The surface of the 16S rRNA methyltransferase RsmD covered by the binder included a loop bearing proline, tyrosine and phenylalanine, the helix preceding it, a second loop with two aspartates, and neighbouring strands carrying methionine, tryptophan and lysine. The binder was a helical miniprotein of 94 residues. All structures and effects on binding were computed rather than measured.

Target sequence: MRIVSGSYGGRPLKTLDGKTTRPTSDKVRGAMFNMIGPYFEGGRVLDLYAGSGGLSIEAISRGMESAVLVERDRRAQAIIRENIAMTKEADKFQLLAMEARQALNCVEGPFDLVFLDPPYAEQEIEDVITELCRRDLLADDVMVVCETDKAVSLPEEIAELGIWKEKLYGISKVTVYVR

Starting binder: MKKSELVRVLVSSALFDIQKEKEGVTKEALEKYKQKLIKRARENGLSEEDIEKLLGVVDKAAELYEEYVKAGDPDAFTLEDIHNFIEEGRRLLQ

Modelled complex:
């Protein structure tokens, strides 16, 4: 896996299983950021299911100011810490080693860019977006970027947000909610 | 989507495409990038008058980028330049 573009462009990222970076993953992440960016003018990221931290690091590389990454898995947390250290800008990242719903009680808004890639997407995404809105954690110009299996059907509107764009990338679907 | 944020998406997308032309942007490539902007802008409900203003911003950015390419330094076109052109687009559309 490699950062596609921005100030970290071309830098390798570590993944959980140590397998080589797959071109489709970098291509899909590049396509996602072409849709929502490709460049940003600062603002804060919330990555509730951070995995390796690739989405947050790409976002900072492309002009976001800082990111809060949430990850419950200890192996993934270690990978995030290594990847963050390799940026040489660790002060732009905060790792919350906890479950996503718990993190919503701890974070302060507003967030300008939110990534949701939960393992059980349909109900979790609707619940999390509702809670983000209820807790007033979202900036006026927020983009909430949801990655799901292509078979998952997400509501056209959740709370005060509606779908701006939705696109298939192989077996995955990316849905972007805006105010 | 707020118009201000739509300007960021549209302008930065065109400039990102221009920036990939490390040996300079041809008229054909620039026209292709401008057509992509037009299509996305219409899909998001931007007026034809506003689209024409943003195309002017893209033209100015392409001219600056070509100056950097001619000087042998296409990487001198930075996020600060992109931000400045986004702000110009916003001012023109206000």
């Amino acid at each position: 896996m490699r950062i596609v573009s921005g100030s970290y462009g071309g830098r390798p990222l570590k993944t959980l299983d140590g397998k080589t970076t797959r071109p489709t993953s970098d291509k899909v992440r590049g396509a996602m950021f072409n849709m929502i960016g490709p460049y940003f003018e600062g603002g804060r990221v919330l990555d509730l299911y951070a995995g390796s931290g690739g989405l947050s690091i790409e976002a900072i590389s492309r002009g976001m100011e800082s990111a809060v990454l949430v990850e419950r898995d200890r192996r993934a947390q270690a990978i995030i810490r290594e990847n963050i250290a390799m940026t040489k800008e660790a002060d732009k990242f905060q790792l919350l080693a906890m479950e996503a719903r718990q993190a919503l009680n701890c974070v302060e808004g507003p967030f300008d860019l939110v990534f949701l890639d939960p393992p059980y997407a349909e109900q979790e995404i609707e619940d999390v977006i509702t809670e983000l809105c209820r807790r007033d954690l979202l900036a006026d110009d927020v983009m909430v970027v949801c990655e799901t299996d292509k078979a998952v059907s997400l509501p056209e509107e959740i709370a005060e947000l509606g779908i701006w764009k939705e696109k298939l990338y192989g077996i995955s679907k990316v849905t972007v909610y805006v105010r | 989507m707020k118009k201000s944020e739509l300007v960021r998406v549209l302008v930065s997308s065109a400039l990102f495409d221009i920036q990939k032309e490390k040996e300079g942007v041809t008229k054909e490539a620039l026209e292709k990038y401008k057509q992509k902007l037009i299509k996305r802008a219409r899909e998001n409900g931007l007026s034809e008058e506003d689209i024409e203003k943003l195309l002017g911003v893209v033209d100015k950015a392409a001219e600056l980028y070509e100056e950097y390419v001619k000087a042998g330094d296409p990487d001198a076109f930075t996020l600060e330049d992109i931000h400045n052109f986004i702000e110009e687009g916003r001012r023109l559309l206000q």

Each variant was made from, and compared with, the current lead, initially the starting binder. All swaps refer to binder positions.

## K2→S

The K2→S variant ranked far worse. In the binder's N-terminal loop, K2 had rested against target D140 and formed a salt bridge with it. With serine, no reliable complex was obtained, suggesting that a short, neutral side chain could not serve this acidic loop.

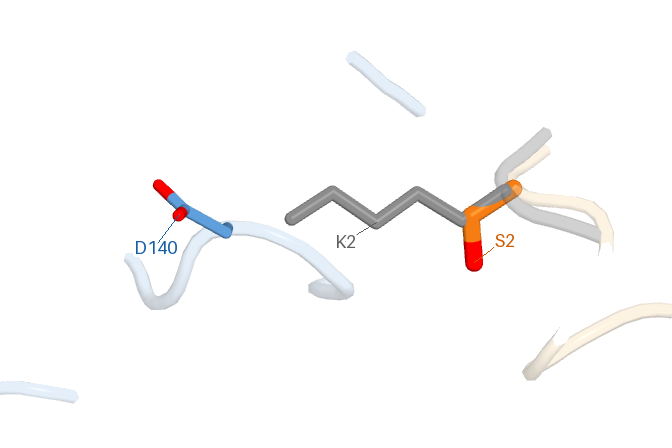
K2→S beside target D140, overlaid on the earlier design's pose, with the old side chain gray, the new one orange and target residues blue. The close-ups each come from a single predicted structure, whose polar contacts are dashed; some don't hold up in repeat predictions, and the text doesn't count them.

## R8→F

R8→F, in helix 1, was predicted to bind far more weakly. The arginine had hydrogen-bonded to the backbone of target I36 and Y39 while lying against F40 and E41. A phenyl ring cannot donate such bonds, which may explain why the variant could not be placed with confidence.

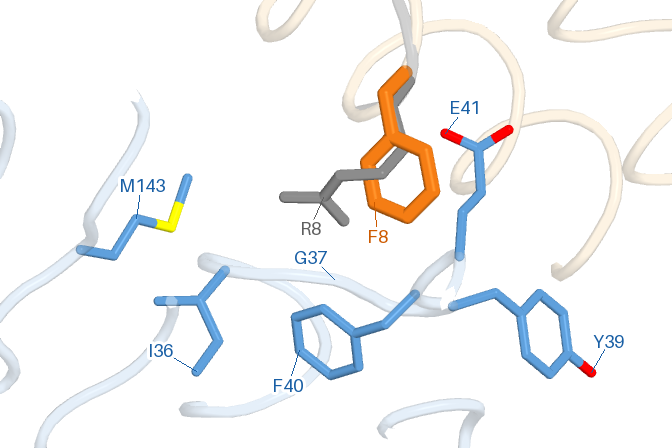
R8→F overlaid on the earlier pose, with target I36, Y39, F40 and E41.

## R40→L

With R40→L, in helix 2, the binder was predicted to bind far more tightly. Leucine gave up a hydrogen bond to the backbone of target M35 and only grazed W164 and K165, so the benefit plausibly came from removing a positive charge near K165. Among other shifts, binder S12 gained contact with target P38. This variant became the current lead.

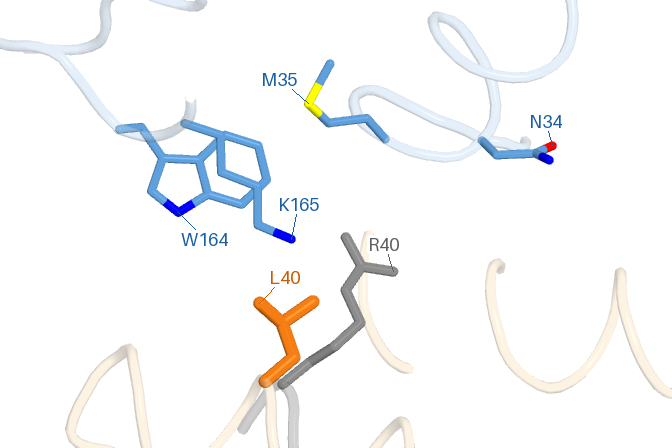
R40→L with target M35, W164 and K165.

## S12→R + F16→Y

The pair S12→R + F16→Y ranked far worse. Both original helix 1 residues had lain against target P38 and Y39, with the serine also bonding to the backbone of target G37. Arginine may have been too large for so close an approach, but the model was uncertain and the swaps were not separated.

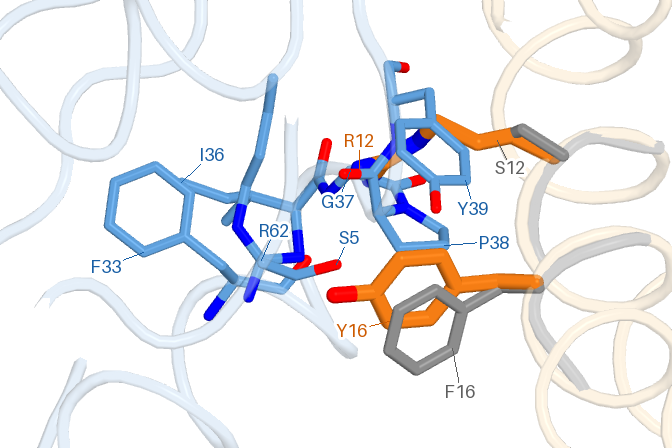
S12→R + F16→Y overlaid on the earlier pose, with target G37, P38 and Y39.

## E52→Q

E52→Q left the ranking essentially unchanged and was not kept. Neither side chain at this helix 3 position made a persistent contact with the target, so its charge probably mattered little.

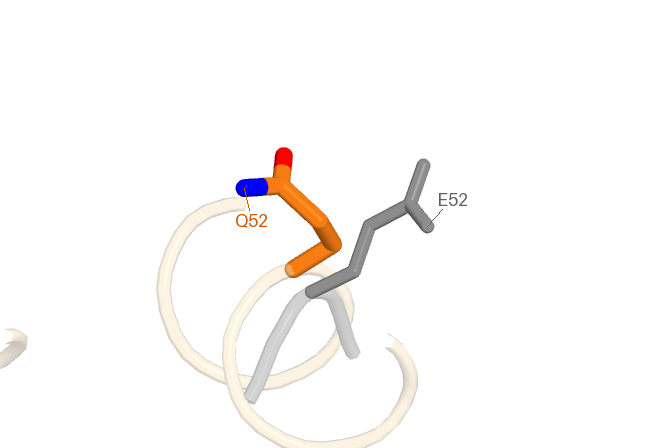
E52→Q, with no target residue near enough to be drawn.

## F16→W

The F16→W variant was predicted to bind more weakly. Tryptophan retained the contacts with target P38 and Y39 and also reached S5. The larger ring thus touched more of the target, and the contacts alone did not explain the decline.

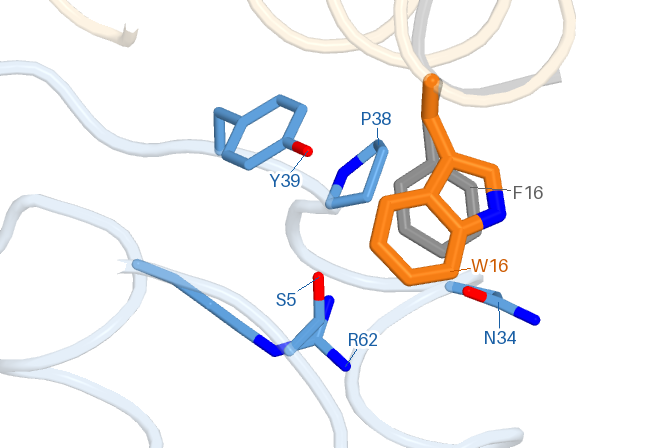
F16→W with target S5, P38 and Y39.

## R8→L + N44→R

Combining R8→L + N44→R gave a far worse ranking, and no dependable binding mode emerged. Leucine could not reproduce the arginine's hydrogen bonds to the backbone of target I36, G37 and Y39. In helix 2, the second swap replaced an asparagine bonded to target W164. The earlier R8→F result made the loss of arginine a likely contributor.

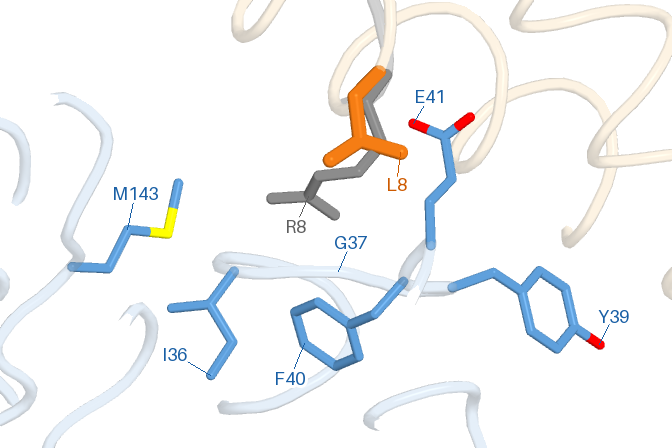
R8→L overlaid on the earlier pose, with target I36, G37 and Y39.

## E5→H

E5→H ranked worse. The helix 1 glutamate had sat near the like charge of target D141, whereas histidine leaned on target M143. Although this exchange looked chemically favorable, removing the negative charge was evidently not sufficient, and the contacts offered no clear reason for the loss.

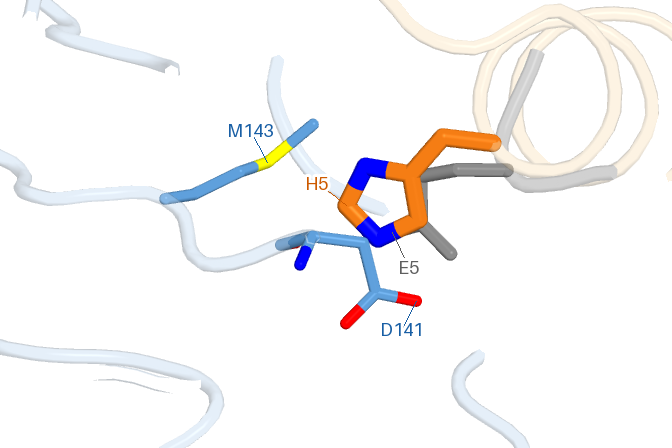
E5→H with target D141 and M143.

## L79→D

Predicted binding was far weaker with L79→D. This helix 4 leucine had packed against target Y39, and the variant had no trustworthy placement. A carboxylate is costly to remove from water and was probably a poor partner for the aromatic ring.

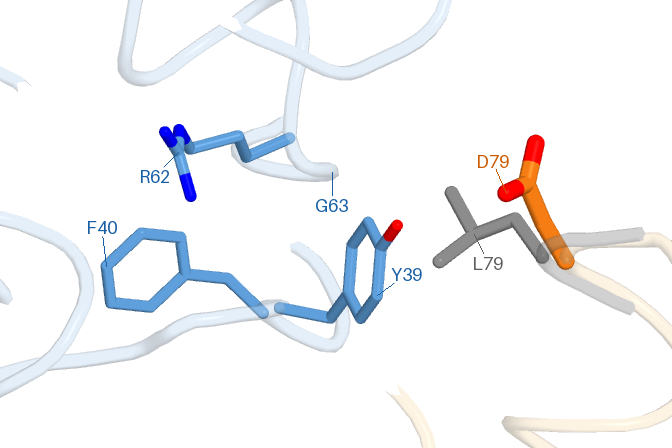
L79→D overlaid on the earlier pose, with target Y39 and R62.

## F16→T + Q19→N

The F16→T + Q19→N variant ranked far worse. Binder F16 had covered target P38 and Y39, and binder Q19 had hydrogen-bonded to that tyrosine. Shortening both may have left this end of helix 1 unable to reach the loop, although the modelled complex was too uncertain to show it.

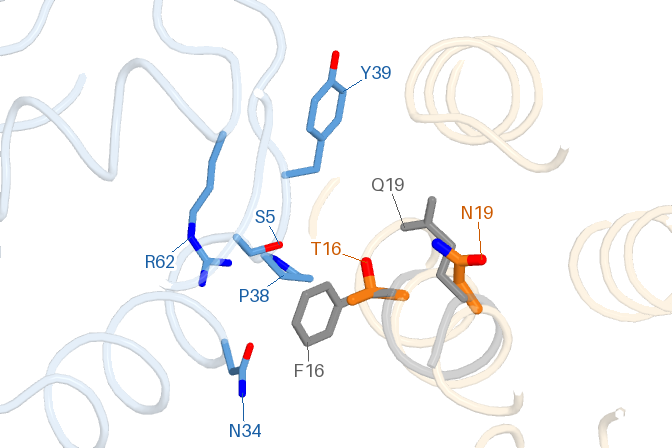
F16→T + Q19→N with target P38 and Y39.

## L40→W + L79→S

Together, L40→W + L79→S were predicted to make the design bind far more weakly. Tryptophan settled against target K165, while serine lost the leucine's contact with target Y39. The result agreed with a need for nonpolar packing at binder position 79, though a penalty from the bulky tryptophan could not be excluded.

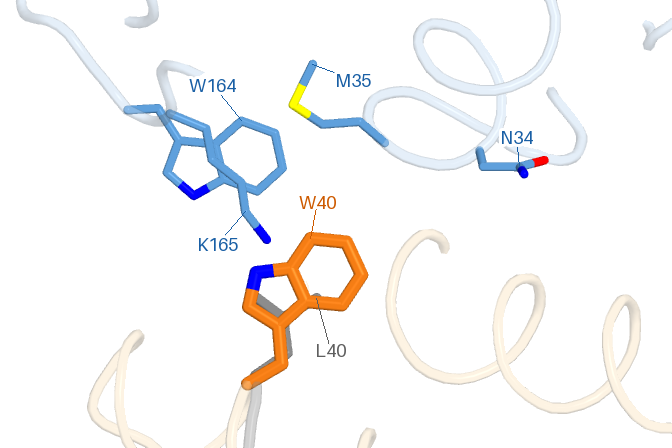
L40→W with target W164 and K165.

## K2→H + I82→T

K2→H + I82→T ranked far worse. Histidine lay against target D141, abandoning the lysine's salt bridge to D140. In helix 4, the smaller threonine still touched target Y39, but binder Q19 lost its hydrogen bond to that residue. Either swap could have been responsible.

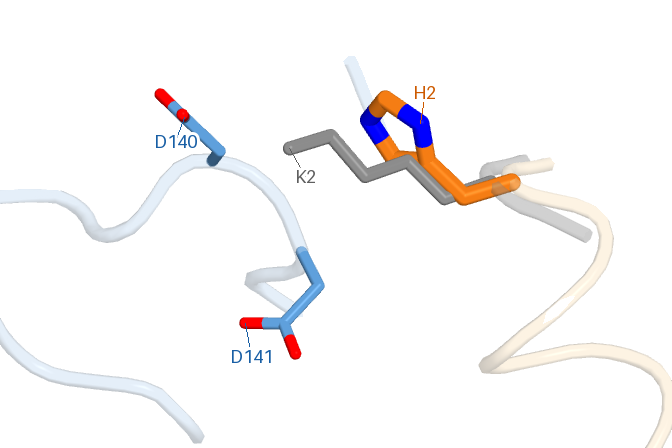
K2→H with target D140 and D141.

## F16→Y + I82→R

The binder carrying F16→Y + I82→R was predicted to bind more weakly. Both new side chains still met target Y39, and the new tyrosine also touched target S5 and P38. However, binder L79 lost contact with target Y39, and binder S12 with target P38, suggesting that the larger residues disturbed neighbouring packing.

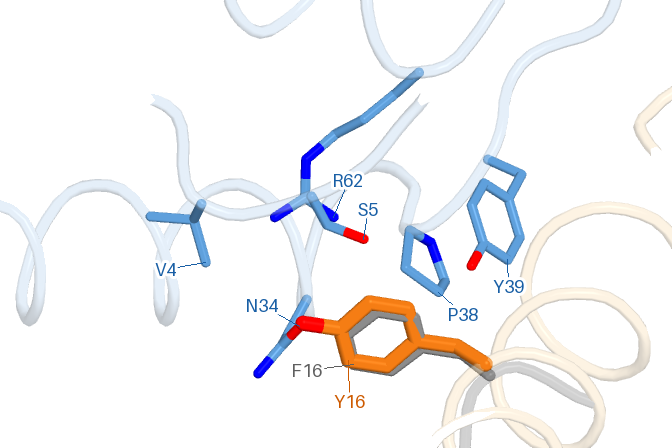
F16→Y with target S5, P38 and Y39.

## E5→Q + H83→K

The E5→Q + H83→K variant ranked better. Glutamine removed the like charge near target D141, hydrogen-bonded to its backbone and packed against target M143. In helix 4, lysine kept contact with target E41 and exchanged the histidine's backbone bond at target F40 for one at G63. Binder K2 lost its salt bridge but now touched target D140, D141 and R179. Neither swap could be credited alone, and both joined R40→L in the current lead.

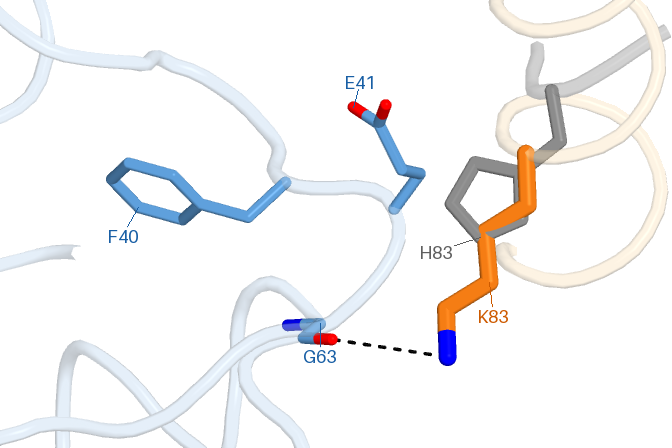
H83→K with target F40, E41 and G63.

## F16→R

F16→R was predicted to bind about as tightly as the current lead. Arginine preserved the packing on target P38 and Y39 and added a hydrogen bond to N34, while binder Q19 lost its bond to target Y39. These changes may have offset each other, and a ring appeared dispensable here. The phenylalanine was retained.

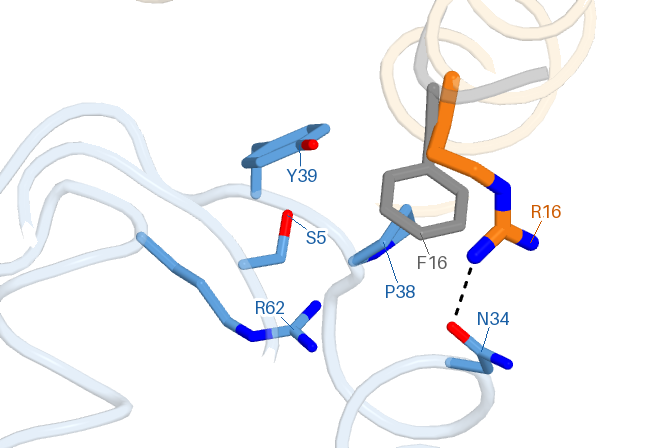
F16→R with target N34, P38 and Y39.

## R90→N

The ranking hardly moved with R90→N, which was not carried forward. Asparagine only brushed target E41, where the helix 4 arginine had formed a salt bridge. That bridge probably contributed little overall, although contacts also shifted around helix 1.

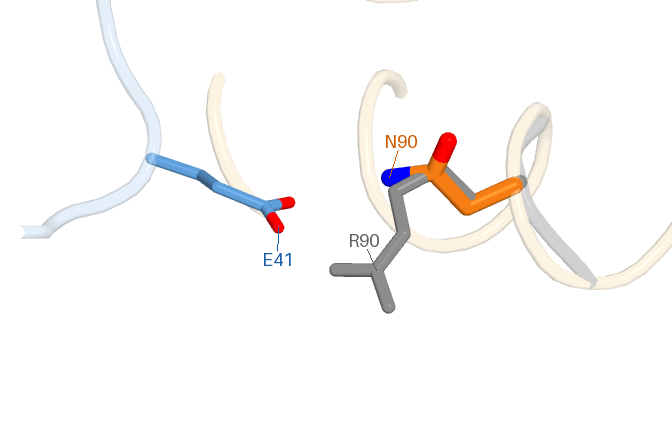
R90→N with target E41.

## L40→E

L40→E ranked level with the current lead and was not adopted. Glutamate formed a salt bridge with target K165, which leucine had scarcely touched. Since neutral and acidic residues fared alike, avoiding the original arginine seemed more important than making any particular contact.

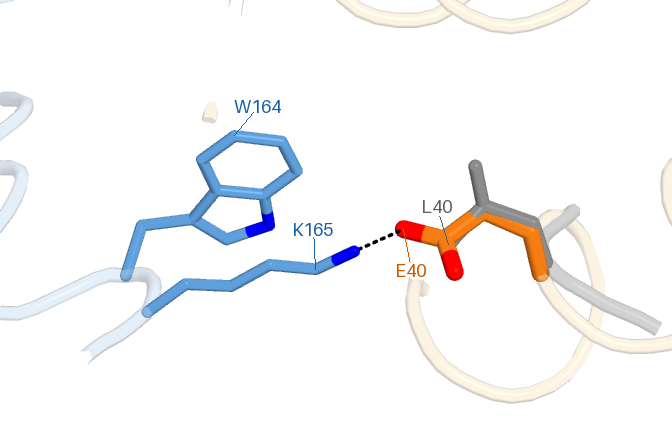
L40→E with target W164 and K165.

## V9→L

Predicted binding was about the same with V9→L. The helix 1 valine had made only glancing contacts, whereas leucine packed against target I36, M143 and W164. The added nonpolar contact brought no evident benefit, and valine stayed.

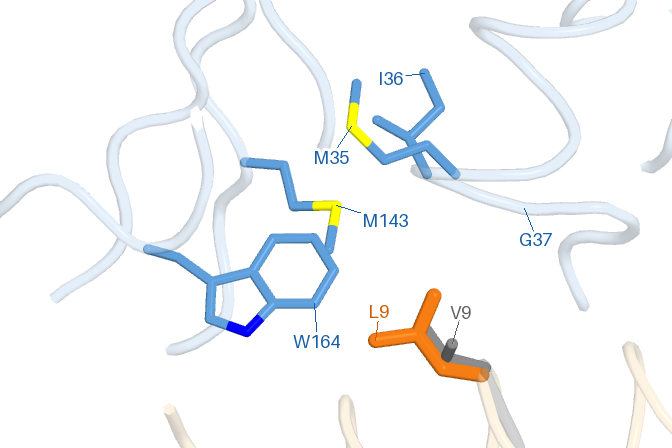
V9→L with target I36, M143 and W164.

## The interface as a whole

The best design carried E5→Q + R40→L + H83→K. It ranked far better than the starting binder, and its interface was modelled with confidence.

Final binder: MKKSQLVRVLVSSALFDIQKEKEGVTKEALEKYKQKLIKLARENGLSEEDIEKLLGVVDKAAELYEEYVKAGDPDAFTLEDIKNFIEEGRRLLQ

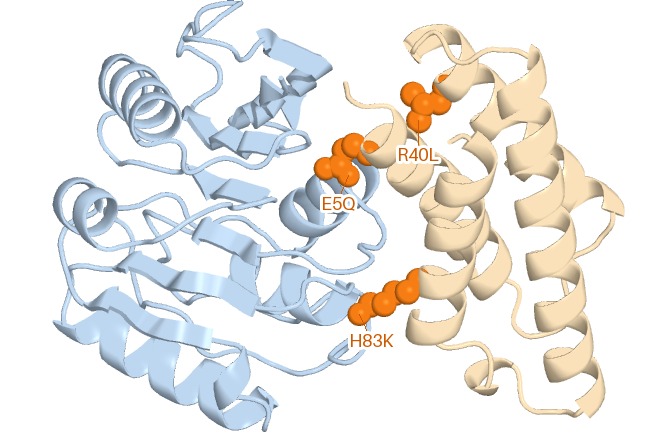
The final complex, with the target pale blue, the binder pale orange and side chains that differ from the start as orange spheres.

The predictions favored a binder that enclosed the target loop around Y39 with two helices. On helix 1, this meant arginine at position 8 to bond to the target backbone, probably a small residue at 12, and phenylalanine or arginine at 16 to cover target P38 and Y39. On helix 4, it meant nonpolar packing against the same tyrosine from leucine at 79 and, less certainly, isoleucine at 82.

Around this core, the predictions favored lysine at binder position 2 beside the target's aspartates, glutamine at 5 together with lysine at 83 for further backbone hydrogen bonds, and leucine or glutamate at 40. Positions 9, 52 and 90 tolerated the swaps tried. The models disfavored arginine at 40 near target K165, nonpolar replacements at 8, short polar residues at 2 or 79, histidine at 5 and tryptophan at 16.